A site that mixes exposed aromatic rings with many acidic side chains poses two chemical problems at once: a binder has to cover nonpolar surface while leaving the nearby charges either paired or in water. The target here, a CdiI C-terminal domain-containing protein from Pseudomonadota, presented such a site across its strands and adjoining loops.

Target sequence: MSKFDILLDDSIFESEGEQVVLGSINIGDFQEKFYASLSYWDRNQYLSQWKLALERVLNGEPCSALVTTMYDPSKANFIFWWVLYVLEDEIYIQNHTLFLDEVDSPFNEFDLYSSIPDRKTQTEEGESISEWKVKMSAVKEFYDCYEVNDAKLMASDIC

The starting design was a 63-residue minibinder that laid two helices against the site: MSRTYDLGGLGGLNIEVQMQRIQKLMDDASLPKEERDEARKQFLALDKQQRAERAAYKAAQAQ

Modelled complex:
């Protein structure tokens, strides 16, 4: 139950008039798939962002985020991301839609972590925000198999 | 249980595709504001639906 990974498939296809690549996140027994839009970021930009985001957690930052859909922040209204909150040796993970017109400071894609919301388990309307938990060691195990160069990260490249 | 309930499976991506389509309407300055506002309401409803489906998945896993 301590497994963690986030992956992109090789296949690129069209969805709603834009090119996307299929991705998945696995948090223990939970899996969710997503379409990473290639209209603004390319595949390597997602993989690089994920690598740096995991480095933040492993280097002692209290939070980080893994972007799964990125659009041009000067034009788009939202991004999708999985937010990681570090509490002791555990990481609490939530899916969020970030509405770019609702952040307190202008969104900066080169410091996107400043837009991470405070950790909450309920919305303002009292609705539950689902949260998954993994050990820091599970994230480290996945990260240690990350290739350091520009090569793609795929399931076959993970130990 | 739960494998057919995976929101991220190919069937579960349907909500995300709808949200991506609606988002384009929200951002289309050639549309009247009223239509863009209606699109935003639909987007928020889909976002709420995704949260509810994840919560249902979590509840089913607790059994």
């Amino acid at each position: 139950m301590s497994k963690f990974d986030i992956l992109l498939d090789d296949s690129i296809f069209e969805s709603e008039g834009e090119q996307v690549v299929l991705g998945s996140i696995n948090i223990g027994d939970f899996q969710e798939k997503f379409y990473a839009s290639l209209s603004y970021w390319d595949r390597n930009q997602y993989l690089s962002q994920w690598k740096l985001a995991l480095e933040r957690v492993l280097n002692g930052e209290p939070c980080s985020a893994l972007v799964t859909t990125m659009y041009d922040p000067s034009k788009a209204n939202f991004i999708f991301w999985w937010v990681l909150y570090v509490l002791e040796d555990e990481i609490y993970i939530q899916n969020h839609t970030l509405f770019l017109d609702e952040v307190d400071s202008p969104f900066n894609e080169f410091d996107l972590y400043s837009s991470i919301p405070d950790r909450k388990t309920q919305t303002e309307e009292g609705e539950s925000i689902s949260e998954w938990k993994v050990k820091m060691s599970a994230v480290k195990e996945f990260y240690d198999c990350y290739e350091v160069n520009d090569a793609k990260l795929m399931a076959s490249d993970i130990c | 249980m739960s494998r057919t309930y995976d929101l991220g499976g190919l069937g579960g991506l349907n909500i995300e595709v709808q949200m991506q389509r609606i988002q384009k309407l929200m951002d289309d300055a050639s549309l009247p504001k009223e239509e863009r506002d209606e699109a935003r309401k639909q987007f928020l409803a889909l976002d709420k639906q995704q949260r509810a489906e994840r919560a249902a998945y979590k509840a089913a896993q607790a059994q």

All structures and binding effects described here were computed, and none was measured. At each step, a script made two substitutions in the parent, meaning the best design so far. Residues belong to the binder unless identified as the target's.

The first step, V17I with R21Y, ranked lower than the starting design and was discarded. On helix 1, V17 had rested against target E16 and Y35, whereas isoleucine kept only Y35. Tyrosine at 21 lay against target E16 as arginine had, but removing a positive charge beside that acid may have been unfavorable.

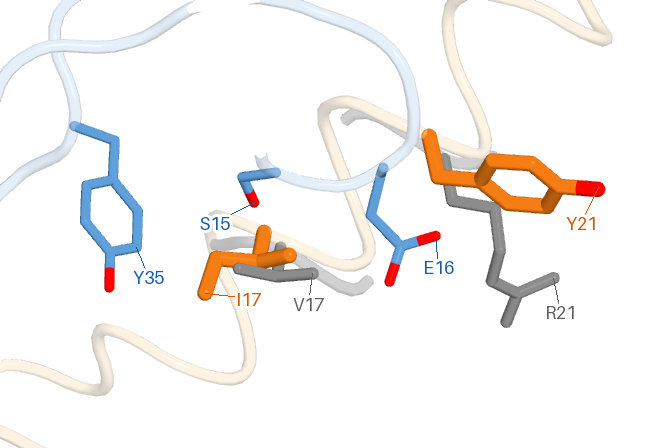
V17I and R21Y beside target S15, E16 and Y35, with old side chains in gray, new ones in orange and target residues in blue. Only one of the repeated predictions is pictured each time, with dashes for its possible hydrogen bonds; the discussion ignores those that don't recur across predictions.

D6N with K58Y was predicted to impair binding and was also dropped. Position 6 only grazed target Q31 in either form. K58, on helix 2, had lain against target S130 and W132 and hydrogen-bonded to the backbone of target E131. Tyrosine retained just the W132 contact, making it the likelier cause.

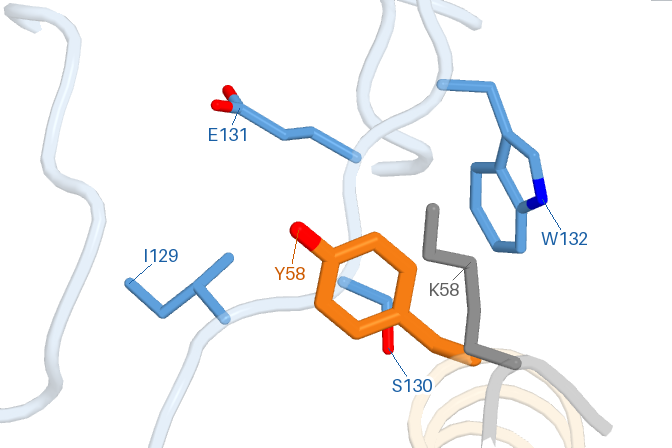
K58Y with target S130, E131 and W132.

E16M with K24Q left the ranking about the same, so the parent stayed. Methionine kept the binder glutamate's contact with target F34, but lost target F80 and the hydrogen bonds to target Y35 and T69. Glutamine at 24 gave up a salt bridge to target E18. New contacts from Q20 to target S15 and E16 may have compensated.

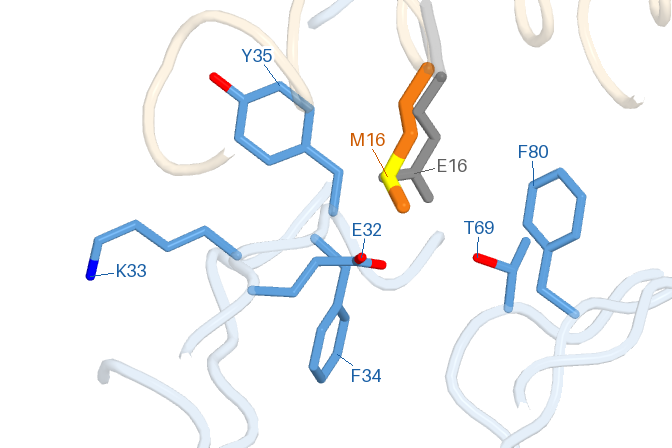
Binder E16M among target F34, Y35, T69 and F80.

V17P with M26R ranked far lower. Proline preserved valine's contacts, but it lacks a backbone amide hydrogen and may have strained helix 1. Arginine at 26 exchanged packing against target N77 for a salt bridge to target D101, while R51 lost its bridge to target E127. Neither substitution was kept.

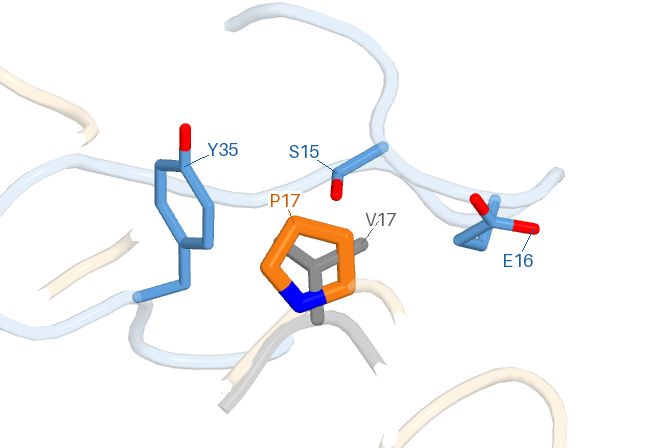
V17P near target S15, E16 and Y35.

G9P with F43Y was predicted to impair binding severely. The variant could not be placed reliably on the target, so there were no new contacts to interpret. In the parent, F43 sat among target F78, F80, T97 and F99. A hydroxyl might have been awkward in that largely nonpolar patch, or proline might have restricted the loop around position 9.

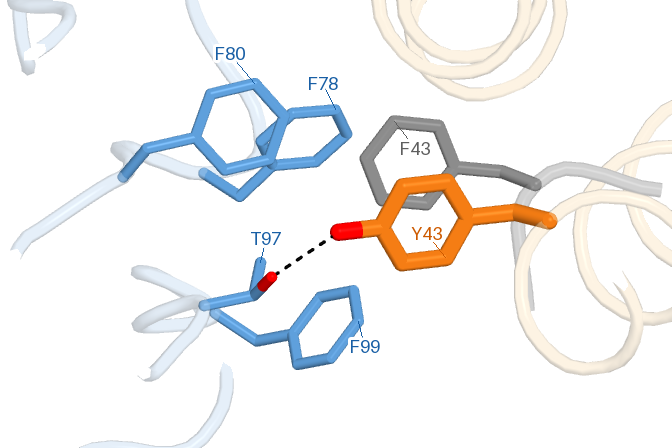
F43Y with target F78, F80, T97 and F99.

L13W with R40Y also fell far below the parent, with no dependable model of the complex. L13 had fitted against target L22, K33, F34 and Y35, and R40 had paired with target D101 and E102. Tryptophan may have been too bulky for the leucine's place, although its effect could not be separated from the loss of arginine.

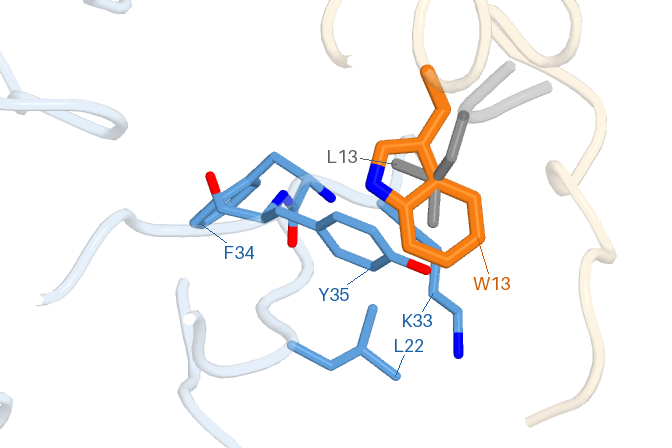
L13W beside target L22, K33, F34 and Y35.

Combining L10E with F43D gave a much lower rank, and the binding geometry was again uncertain. L10 had made no consistent target contact. Aspartate at 43 would put a small, charged group where a ring had met the target's phenylalanines, plausibly sacrificing packing and adding the cost of stripping water from a carboxylate.

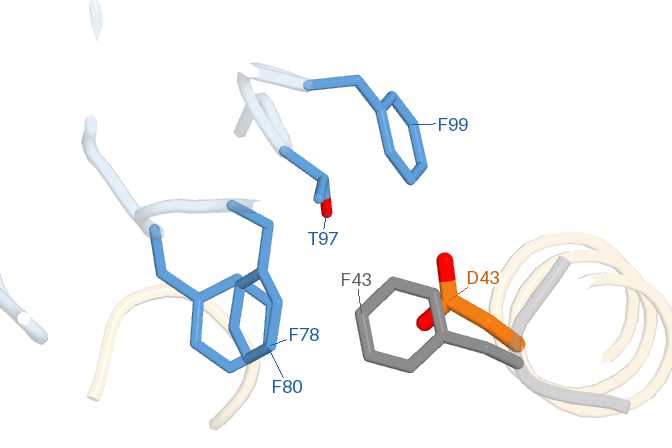
F43D, laid onto the parent's pose, with target F78, F80, T97 and F99.

E16R with Y57W was predicted to improve binding, and this variant became the parent. Arginine at 16 stayed against target F80 and formed a salt bridge with target E32, in place of glutamate's hydrogen bonds to target Y35 and T69. Tryptophan at 57 lost a hydrogen bond to the backbone of target D29 but packed against both that residue and target F30. Q20 also engaged target S15 and E16. Better charge matching and a broader ring were both plausible contributors, and neither was tested alone.

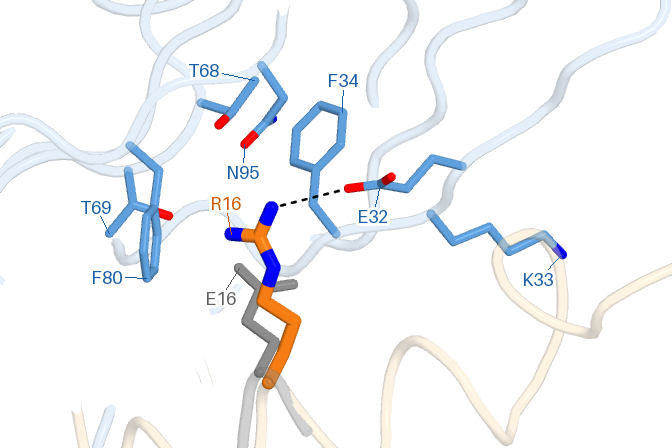
Binder E16R among target E32, F34, T69 and F80.

R21K with K48Y made no appreciable difference to predicted binding and was not carried forward. Lysine at 21 reproduced arginine's packing and salt bridge with target E16. Tyrosine at 48 only brushed target E127, where lysine had formed a salt bridge, suggesting that this particular ion pair was dispensable.

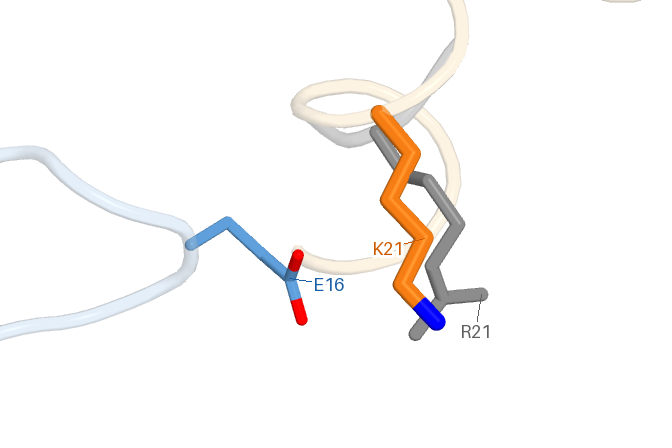
R21K next to target E16.

G8I with R16Y ranked about level with the parent, which was retained. Isoleucine lost the backbone hydrogen bond that G8 made to target Q31 in this parent. Tyrosine at 16 replaced the salt bridge to target E32 with a hydrogen bond and lay against target F34 and F80. Position 16 therefore did not appear to require a positive charge.

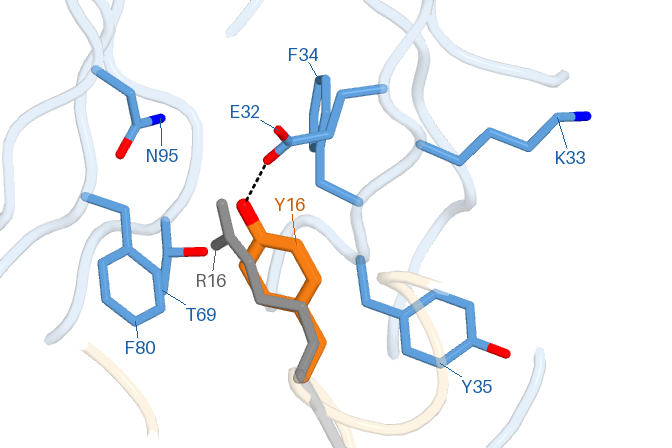
R16Y with target E32, F34 and F80.

Q23F with D47M ranked far lower and yielded no trustworthy arrangement of the two proteins. Q23 had hydrogen-bonded to target Y71 while resting against it and target F78, and D47 had hydrogen-bonded to target T97. Both replacements were nonpolar, so the loss of these polar links was a possible explanation.

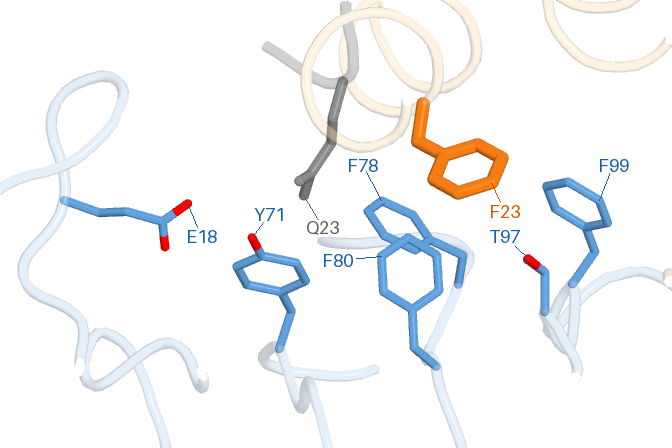
Q23F near target Y71, F78 and F80.

F43Y with R54Y was predicted to impair binding greatly. Tyrosine at 43 kept its aromatic neighbors and added a hydrogen bond to target T97. Tyrosine at 54 reached target F30 and W82, but lost arginine's hydrogen bond to target N95 and reduced the salt bridge with target E32 to a hydrogen bond. Q20 also let go of target S15. The added contacts apparently could not make up for the altered chemistry, though either tyrosine could have been responsible.

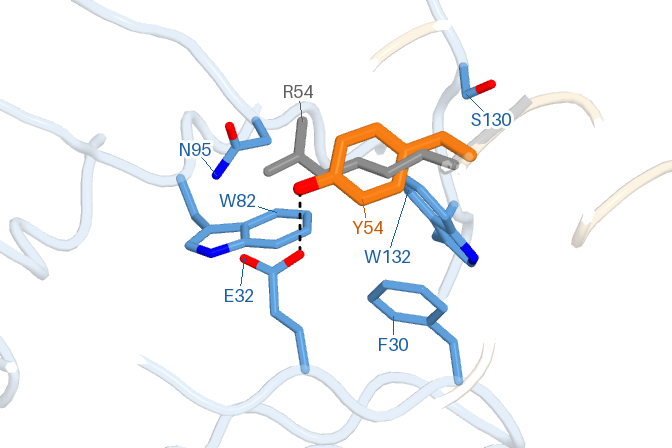
R54Y among target F30, E32, W82, N95 and W132.

L44K with Q50R ranked higher and was adopted as the parent. Lysine at 44 preserved leucine's packing against target F99 and added a salt bridge to target E102, as a hydrocarbon chain with a charged tip can. Position 50, previously without a stable contact, now paired with target E32. Meanwhile, R16 shifted from target E32 to a hydrogen bond with target Y71, and K24 moved its salt bridge from target E18 to target E16. The pair probably helped by complementing the target's acids without giving up the packing at 44.

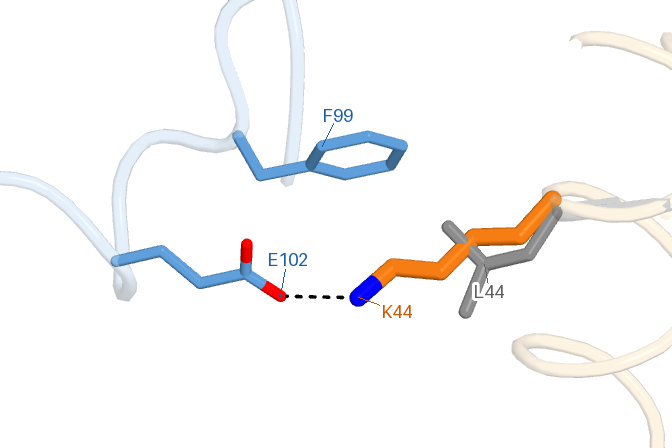
L44K beside target F99 and E102.

L13R with D47F dropped far below this new parent. Leucine had packed against target K33, F34 and Y35, but arginine scarcely reached Y35. Phenylalanine at 47 lay along target N95, H96 and T97 without aspartate's hydrogen bond. R16 and Q23 both lost their hydrogen bonds to target Y71, suggesting a disturbance that spread beyond the substituted positions.

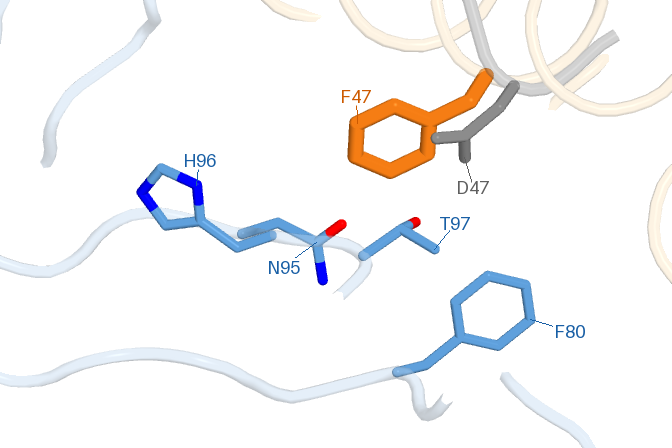
D47F with target F80, N95, H96 and T97.

Predicted binding was essentially unchanged by Q23N with K24V, and the parent stood. Asparagine at 23 stayed against target F78 and hydrogen-bonded to target N77 instead of Y71. Valine at 24 lost all of lysine's contacts with target E16. Together with the earlier K24Q variant, this suggested that K24 was not essential.

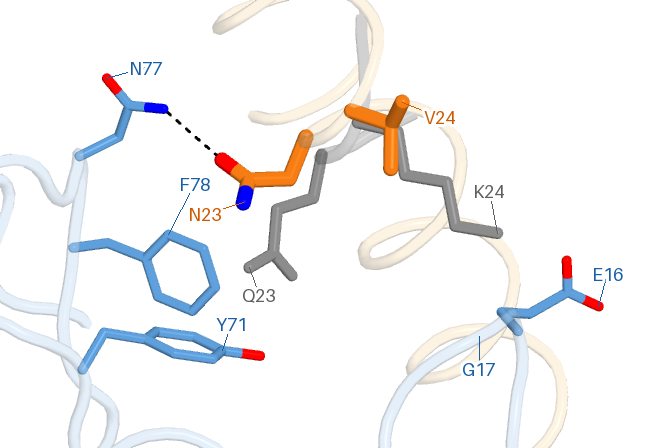
Q23N and K24V near target E16, Y71, N77 and F78.

L7E with R40N likewise ranked alongside the parent and was not kept. L7 had only skimmed the target, and glutamate found no lasting partner. Asparagine at 40 lost the salt bridges to target D101 and E102, which perhaps contributed little because water competes well for exposed charges. In hindsight, this made L13W the stronger suspect in its pairing with R40Y.

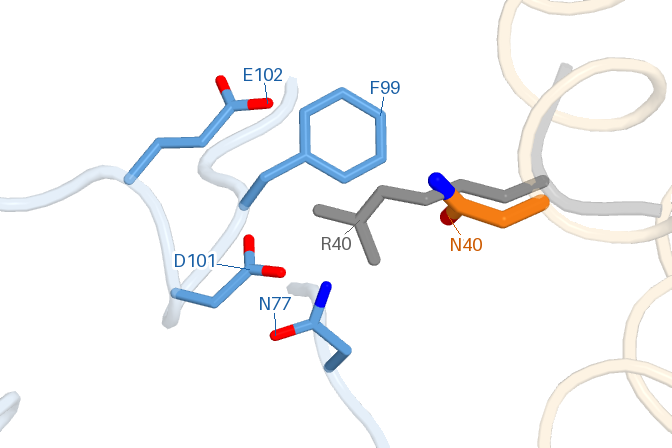
R40N with target N77, F99, D101 and E102.

Q23L with R54I brought a large fall in rank. Leucine at 23 still touched target Y71 and F78 but could not make glutamine's hydrogen bond. Isoleucine at 54 met target F30 and W132 while losing the polar links to target E32 and N95. Both positions kept some packing, so the missing polar interactions were a reasonable explanation.

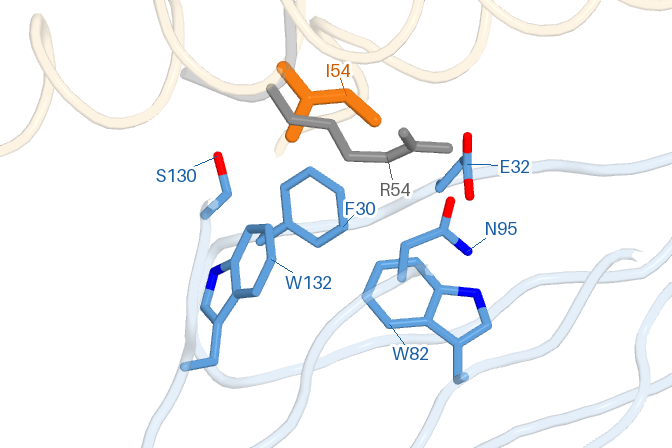
R54I among target F30, E32, N95 and W132.

L13R with K58E was predicted to impair binding heavily. Arginine again failed to reproduce the packing of L13. Glutamate at 58 contacted target F30 and hydrogen-bonded to target W132, but lost the bond to the backbone of target E131 and brought negative charge to an acidic region. R51 also lost its salt bridge to target E127. Both substitutions may have contributed.

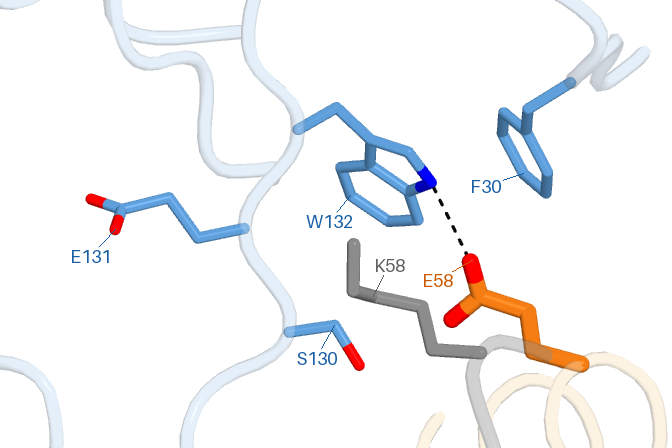
K58E beside target F30, S130, E131 and W132.

D27Q with A55G ranked about the same as the parent and did not replace it. Glutamine at 27 lost the hydrogen bond to target N77 and made only glancing contacts. Glycine at 55 preserved the hydrogen bond to target S130, which used the binder's backbone and needed no side chain.

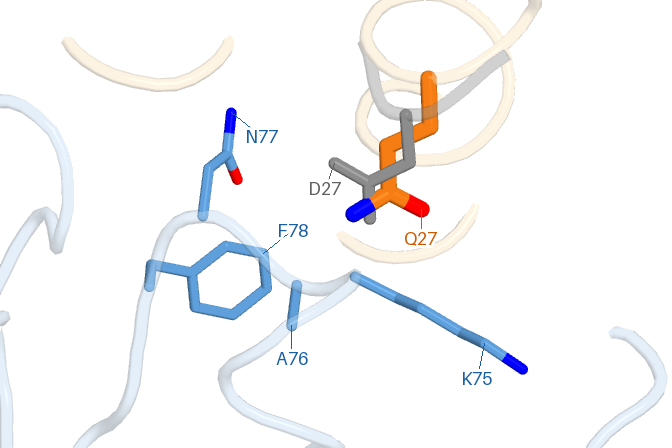
D27Q near target K75, A76, N77 and F78.

The best design overall carried E16R, L44K, Q50R and Y57W. It ranked far higher than the starting design, and its interface was predicted with confidence.

Final sequence: MSRTYDLGGLGGLNIRVQMQRIQKLMDDASLPKEERDEARKQFKALDKQRRAERAAWKAAQAQ

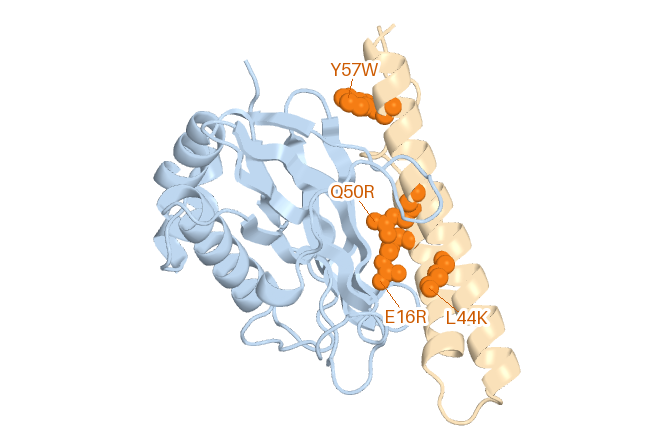
The final complex, with the target in pale blue, the binder in pale orange and the side chains from E16R, L44K, Q50R and Y57W as orange spheres.

The predictions favored a binder with two nonpolar anchors: leucine at 13 against target K33, F34 and Y35, and phenylalanine at 43 against target F78, F80 and F99. They also favored keeping D47 for its hydrogen bond to target T97, R54 between target E32, N95 and W132, and K58 along target S130 to W132. Every variant that changed one of these positions ranked lower, although each carried a second substitution, so the individual roles remained inferences. Position 23 appeared to suit an amide, either glutamine or asparagine.

Around these residues, the predictions favored long, positively charged side chains at 44 and 50, facing target E102 and E32, and arginine at 16 together with tryptophan at 57. Tyrosine also seemed acceptable at 16, and the salt bridges from 24, 40 and 48 appeared optional. The changes to avoid, on this evidence, were extra bulk or charge at 13, a hydroxyl or acid at 43, proline at 17, and hydrophobic or aromatic replacements for the polar side chains at 23, 47, 54 and 58.